The target is an SRPBCC family protein from the Acinetobacter calcoaceticus/baumannii complex. Its site comprises a strand-and-loop segment, a phenylalanine-rich loop and a helix bearing hydrophobic and basic side chains.

Target sequence: MVTIEHAFLIPAEIDKVFKYLANPGNDASWQLSCKHSELLDTTPRVGSKYELNLSFASRELAFKGEITHLVPNELYAFQVLEGPFYYKGTYRFKQHPEGTWIEWLFEAEPGGFFGVFPNALLKKMVLAQFKKDLANLQALAQKGGTYEAVSTQTQEIEEPSVEVKNHCRR

Starting 77-residue minibinder: MSEEDFENEEDKEDYREVEKMLDRGRKYKDPETDEAIQILIDVYKENGLEYDGGDPYSEEGREQLMELLVKLLKQMQ

The two are predicted to dock like this:
């Protein structure tokens, strides 16, 4: 089991941050490594299925997963049901004077050739990719965009305004 | 290049673990290790680090893989 943790600030209201992040259908809109994401439900709820296509080391990795925990403005967690390896992830949300404080936990069981790969290096590579994705999300929040809950419809997502406050990063 | 480039113990350990992976691959020639080495090469490319050392188990290939690893670890700080 490879375990990775990272804590960070999103300069936006917790209600909006939670609704956006706690929907795996939105992953492709902020994760640079995610080529496709789809929620297989009308709205996110515990037991909702999703599909993701992630890019890593010039390889496209297809995953099907489910939401395991969804507590408004507190907890969003998910796990793989089908894919090249098992993982689960957790986002814990906390109010912060300058926005939303998030504690991210990622746990994976590397299998096959990933299991031969040095675990500490694999952790560094996964965290580095997540930080790139995170920087993109933080930039979206800074541009005054707002986060909306993604419906099951494939309509375009409009980018409403976001209240942004200054903060020293990390 | 190896000793001066490692300011923390985690990077030194990563360097040693990749050496062990290369040694296991050369000795056992298992497909999983071959693919792990190819993944490493592809990660190098994604980070602007070109591998052109040929056979990764040759002396030249091994030296380049380890040299690029040092550069990669520095980029990830």
């Amino acid at each position: 089991m490879v375990t990775i943790e990272h804590a960070f600030l999103i300069p936006a209201e917790i209600d909006k941050v939670f609704k956006y992040l706690a929907n795996p259908g939105n992953d492709a809109s902020w994760q640079l490594s995610c080529k496709h994401s789809e929620l297989l439900d009308t709205t996110p709820r515990v037991g909702s299925k999703y599909e993701l296509n992630l890019s890593f080391a010039s390889r496209e990795l297809a995953f099907k997963g489910e939401i395991t925990h969804l507590v408004p403005n507190e907890l969003y967690a998910f796990q793989v049901l089908e894919g090249p390896f098992y993982y689960k992830g957790t986002y814990r949300f906390k109010q912060h004077p300058e926005g939303t404080w998030i504690e991210w936990l990622f746990e994976a069981e590397p299998g096959g050739f990933f299991g031969v790969f040095p675990n500490a290096l694999l952790k560094k590579m996964v965290l580095a990719q997540f930080k790139k994705d995170l920087a993109n999300l933080q930039a979206l929040a800074q541009k005054g965009g707002t986060y909306e809950a993604v419906s099951t419809q494939t309509q375009e997502i409009e980018e409403p305004s976001v209240e942004v406050k200054n903060h020293c990063r990390r | 290049m190896s000793e001066e480039d490692f300011e923390n113990e985690e990077d030194k350990e990563d360097y040693r673990e990749v050496e062990k992976m290369l040694d296991r691959g050369r000795k056992y020639k298992d497909p999983e290790t071959d693919e792990a080495i190819q993944i490493l090469i592809d990660v190098y490319k994604e980070n602007g680090l070109e591998y052109d050392g040929g056979d990764p188990y040759s002396e030249e290939g091994r030296e380049q893989l380890m040299e690029l690893l040092v550069k990669l670890l520095k980029q990830m700080q």

All structures and binding effects described here come from computation rather than measurement. Each mutant is made from, and compared with, the parent sequence, meaning the best design so far. Mutated residues belong to the binder, and their contact partners to the target.

The first mutant combines V18Y, E32M, Q38Y and V43W. V43 rests against A57 and M125, while the other three residues only graze the target. With these mutations in place, the binder is predicted to bind worse, and they are dropped. M32 meets G112 and F113, W43 keeps only M125, and both tyrosines remain peripheral. Tryptophan may be too bulky here, although its effect is not isolated.

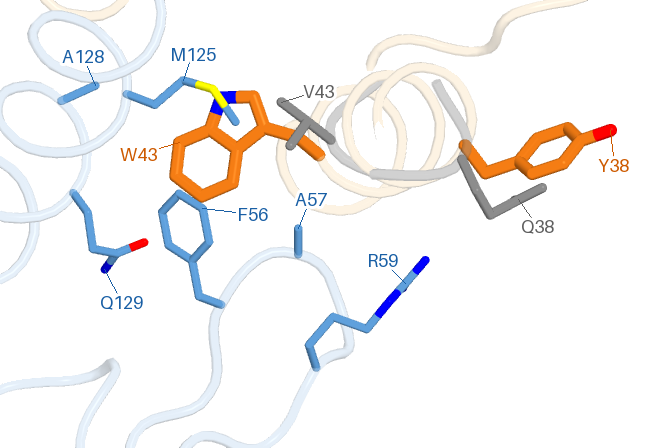
V43W and Q38Y near target A57, R59 and M125, with old side chains gray, new ones orange and target residues blue. Only one of the repeated predictions is pictured each time, with dashes for its possible hydrogen bonds; the text goes by what most predictions agree on, which may be fewer bonds.

E32Q neutralizes a helix 2 glutamate that brushes F113 and V116. Predicted affinity roughly equals that of the parent sequence, which is retained. Q32 lies against G112 and V116, apparently to little benefit.

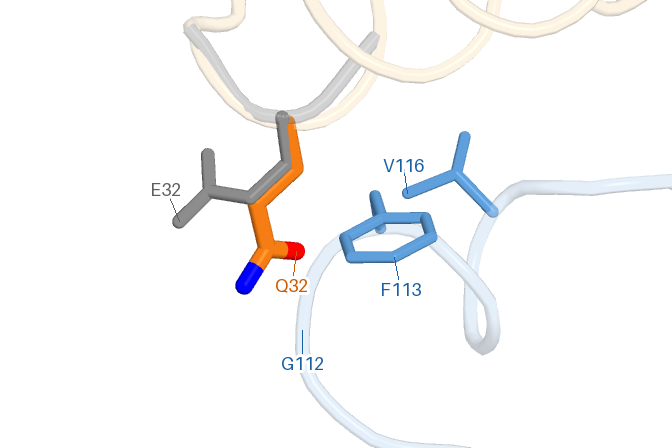
E32Q near target G112, F113 and V116.

D11E lengthens a helix 1 acid that forms a salt bridge with K124. Computed binding is tighter, and the mutation is kept. E11 makes no persistent contact, but binder E10 now pairs with K124, possibly in a more favorable geometry.

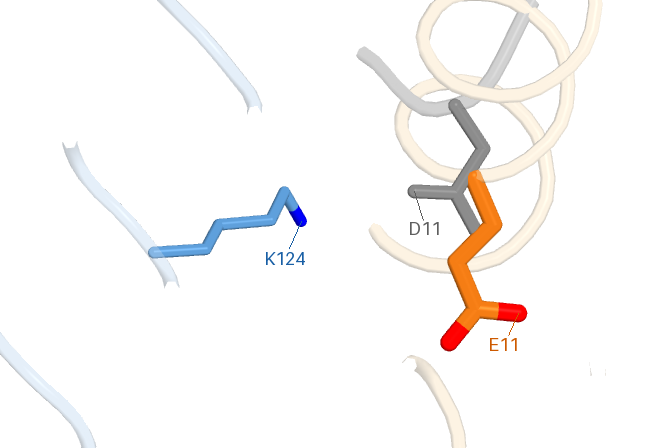
D11E beside target K124.

Q38E charges a helix 2 residue that grazes R59. In the model, this mutant binds far less strongly than the parent sequence and is discarded. E38 also only grazes R59, so its contacts do not explain the loss. Repulsion from binder E35 and D42 is one possibility.

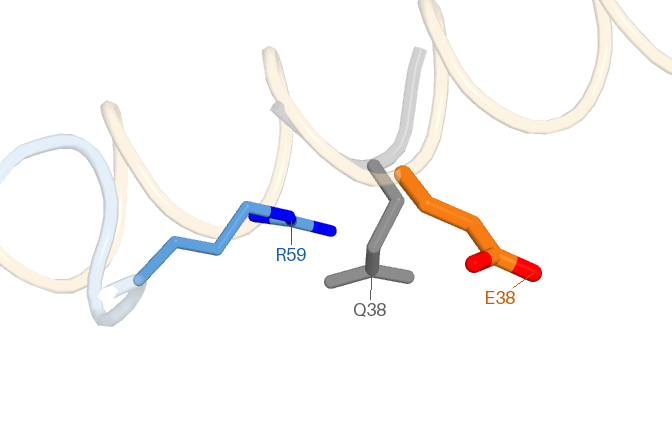
Q38E beside target R59.

V43A shortens a side chain now resting on F56 and M125, while Q77N alters the terminal residue, which has no stable contact. The pair appears to help predicted binding and is carried forward. A43 lightly touches A57 and M125, and N77 stays free. A preference for small size at position 43 would also fit the tryptophan mutant, but neither substitution is tested alone.

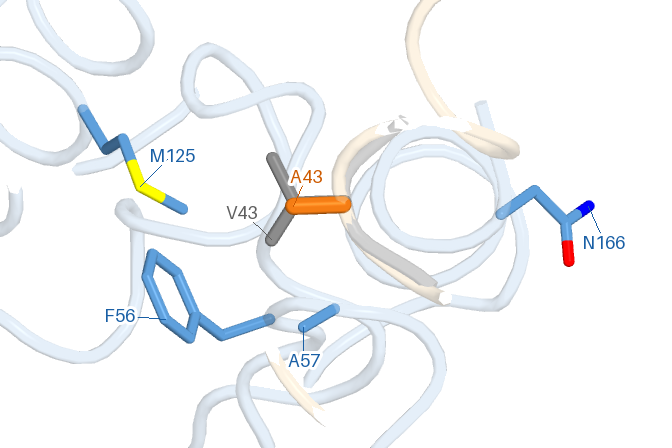
V43A near target F56, A57 and M125.

D42Y and L73T replace an aspartate that contacts A57 and S58 and pairs with R59, and a helix 3 leucine that skims L121 and K124. For modelled binding, this is a large step backward, and neither is kept. Y42 retains only A57, and T73 grazes K124. Loss of the salt bridge probably contributes.

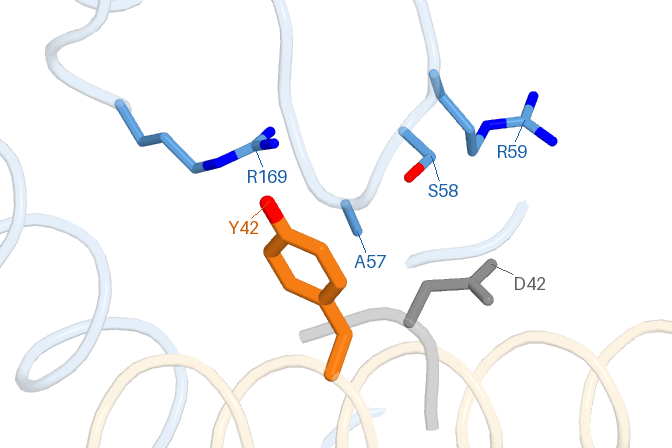
D42Y near target A57, S58 and R59.

L40W enlarges a helix 2 residue seated against F117. With it in place, the binder is expected to bind far worse, so leucine stays. W40 contacts F117 and P118 and hydrogen-bonds to the V116 backbone, but the binder shifts, separating its D14 from K124 and its E17 from P118. The indole seems to fit only by displacing the surrounding interface.

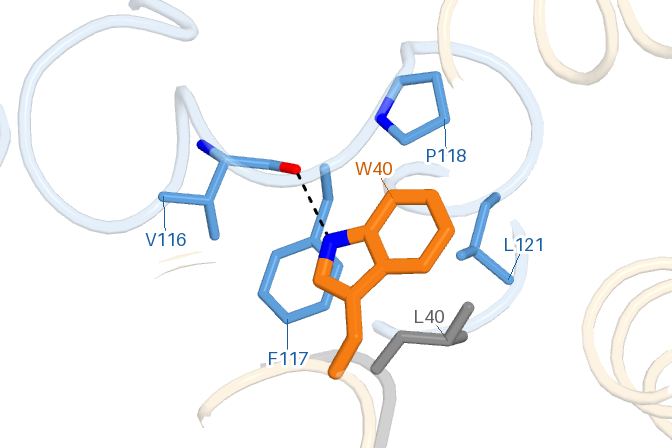
L40W near target V116, F117 and P118.

R24L, E32Y, I39P and D42R are introduced together. R24 has no stable contact, E32 brushes V116, I39 lies against R59, F114 and F117, and D42 pairs with R59. Predicted affinity falls far below that of the parent sequence, which stands. No reliable complex emerges. Proline may disrupt helix 2, and arginine may repel target R59.

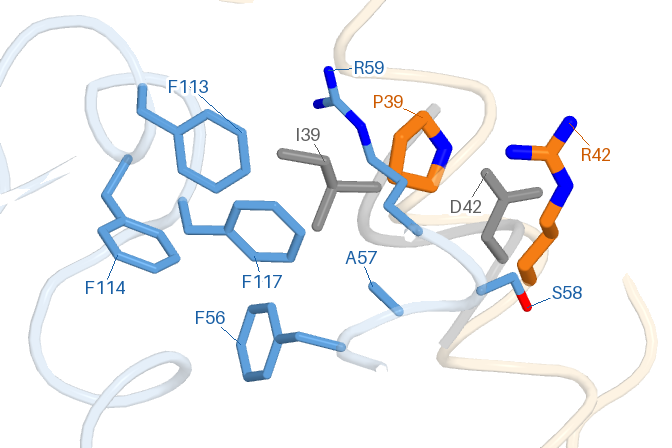
I39P and D42R with target R59, F114 and F117.

Another mutant carries R24Q, E35K, A36L and M76S. R24 is free of the target, E35 pairs with R59, A36 sits against V116 and F117, and M76 spans K124, M125 and A128. Computed binding is much weaker, and the set is rejected. The binder cannot be placed with confidence, leaving charge reversal, crowding and lost hydrophobic contact as possible causes.

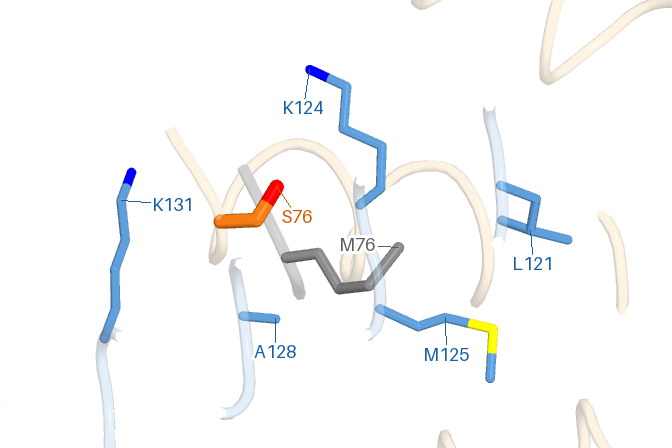
M76S with target K124, M125 and A128.

Q38M and L73G alter residues that lightly touch R59 and the L121/K124 pair, respectively. This mutant is predicted to bind far less strongly and is set aside. Its binding geometry is uncertain. Glycine might destabilize helix 3, and the earlier L73T mutant also fits a structural role for leucine, though both carry a second mutation.

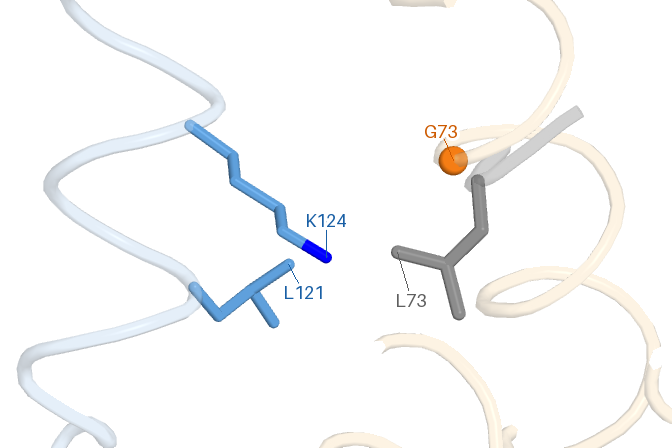
L73G, overlaid on the parent pose, with target L121 and K124.

E35S and M76E change the glutamate paired with R59 and the methionine covering K124, M125 and A128. They appear to hurt predicted binding severely and are dropped. Neither new residue holds a contact, suggesting that the lost salt bridge, the lost nonpolar packing or both are responsible.

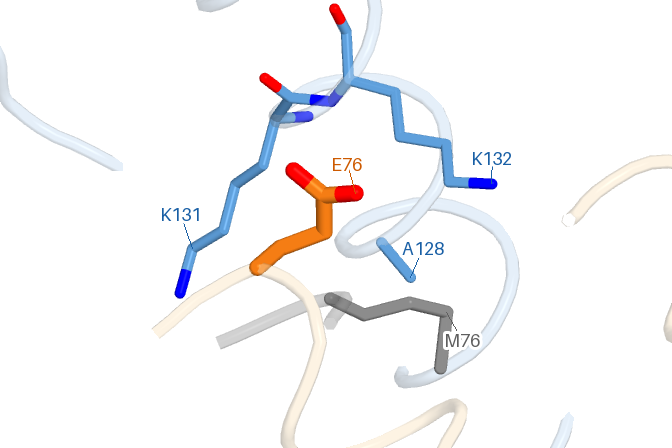
M76E, with the old binder overlaid on the new pose, near target A128, K131 and K132.

E46V replaces a helix 2 glutamate that hydrogen-bonds to the backbone of A57 and S58. Modelled binding shows neither a clear gain nor a loss, and E46 stays. V46 only skims these residues, so the hydrogen bonds may offer little advantage over bonds to water.

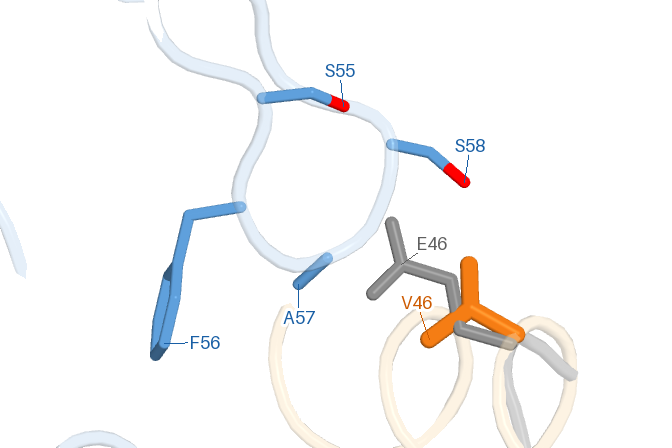
E46V near target A57 and S58.

E35D shortens an acid paired with R59, and A36Y enlarges the residue facing V116 and F117. With both in place, the binder is predicted to bind far worse, and neither is adopted. D35 loses R59, Y36 keeps only V116, and binder D14 and E17 lose contacts. Insufficient reach, excess bulk or both could account for this.

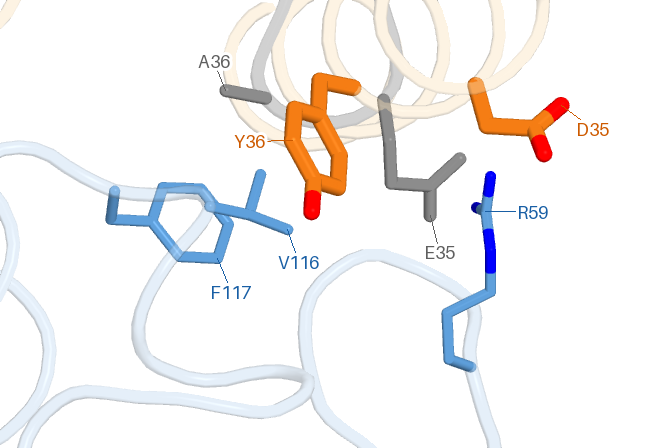
E35D and A36Y near target R59, V116 and F117.

D42S and E46H replace both acids lying along A57 and S58, of which D42 also pairs with R59. Expected affinity is far below that of the parent sequence, which is retained. No dependable bound structure is obtained. Since E46V is tolerated, loss of D42 is the likelier cause, although histidine could impose its own penalty.

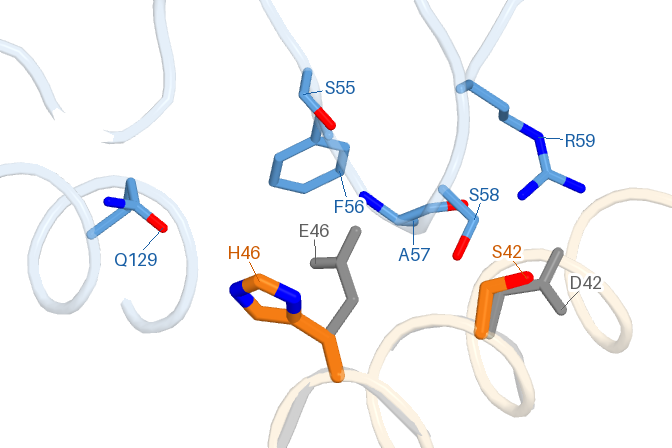
D42S and E46H, overlaid on the parent pose, with target A57, S58 and R59.

E32K reverses a charge at the edge of V116, while A36V adds branching against V116 and F117. Computed binding is weaker, and the pair is discarded. K32 grazes G112 and F113, V36 meets F114 instead, and binder D14 and E17 again lose contacts. As with leucine and tyrosine, added bulk at position 36 may crowd the loop.

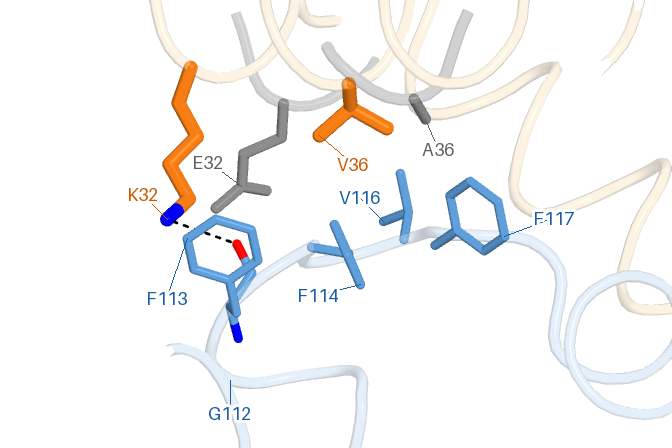
E32K and A36V near target G112, F113, F114, V116 and F117.

D14I, E32K, A36G and I39V are combined. D14 forms a salt bridge with K124, E32 brushes V116, A36 abuts V116 and F117, and I39 contacts R59, F114 and F117. This mutant is predicted to bind more strongly than the parent sequence and replaces it. I14 covers A120, L121 and K124. K32 rests on G115, hydrogen-bonds to the G112 backbone and makes a main-chain hydrogen bond with V116. G36 skims the loop and V39 preserves the isoleucine's contacts, while binder E35 trades its R59 salt bridge for contact with G115. Glycine may let the loop approach while I14 buries nonpolar surface, but no single mutation can be credited.

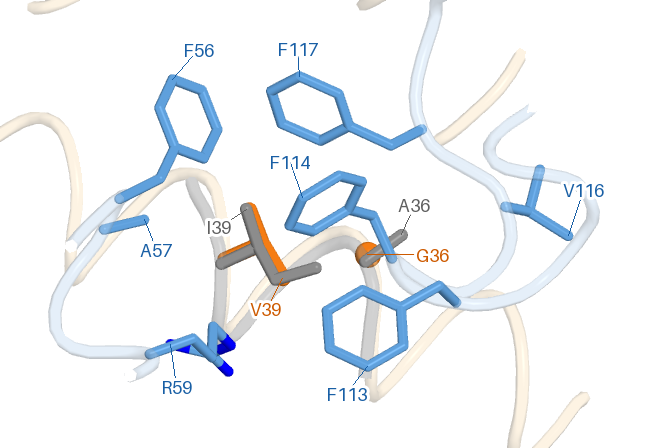
A36G and I39V near target R59, F114, V116 and F117.

The best design overall carries D11E, D14I, E32K, A36G, I39V, V43A and Q77N. It is predicted to bind far better than the starting design, with a confidently modelled interface.

Final sequence: MSEEDFENEEEKEIYREVEKMLDRGRKYKDPKTDEGIQVLIDAYKENGLEYDGGDPYSEEGREQLMELLVKLLKQMN

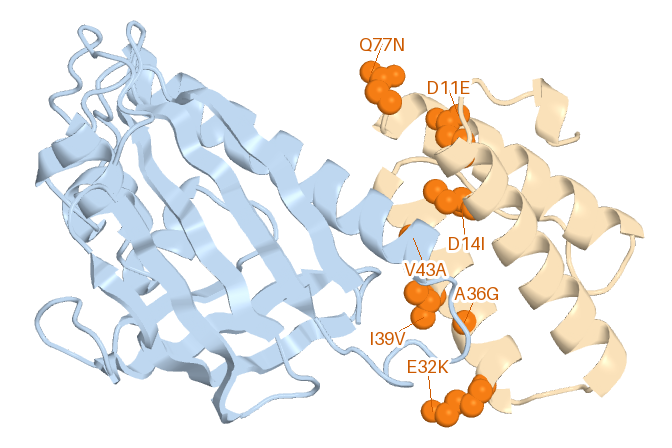
The final complex, with the target pale blue, the binder pale orange and side chains that differ from the start as orange spheres.

The predictions favor a hydrophobic interface flanked by acids. Binder I14, L69, L73 and M76 cover the target helix from A120 to A128, while V39 and L40 supply medium-sized aliphatic contacts with F117. Binder E10 and D42 pair with target K124 and R59, respectively. Small residues appear preferable at positions 36 and 43, and position 32 can hydrogen-bond to the loop backbone, although K32 occurs in both a favored and a disfavored mutant. Position 46 tolerates valine.

The predictions disfavor tryptophan at position 40 and glutamate at 38. Less certainly, because the evidence comes from combined mutations, they also disfavor bulk at 36 or 43, proline at 39, and replacement of D42, L73 or M76.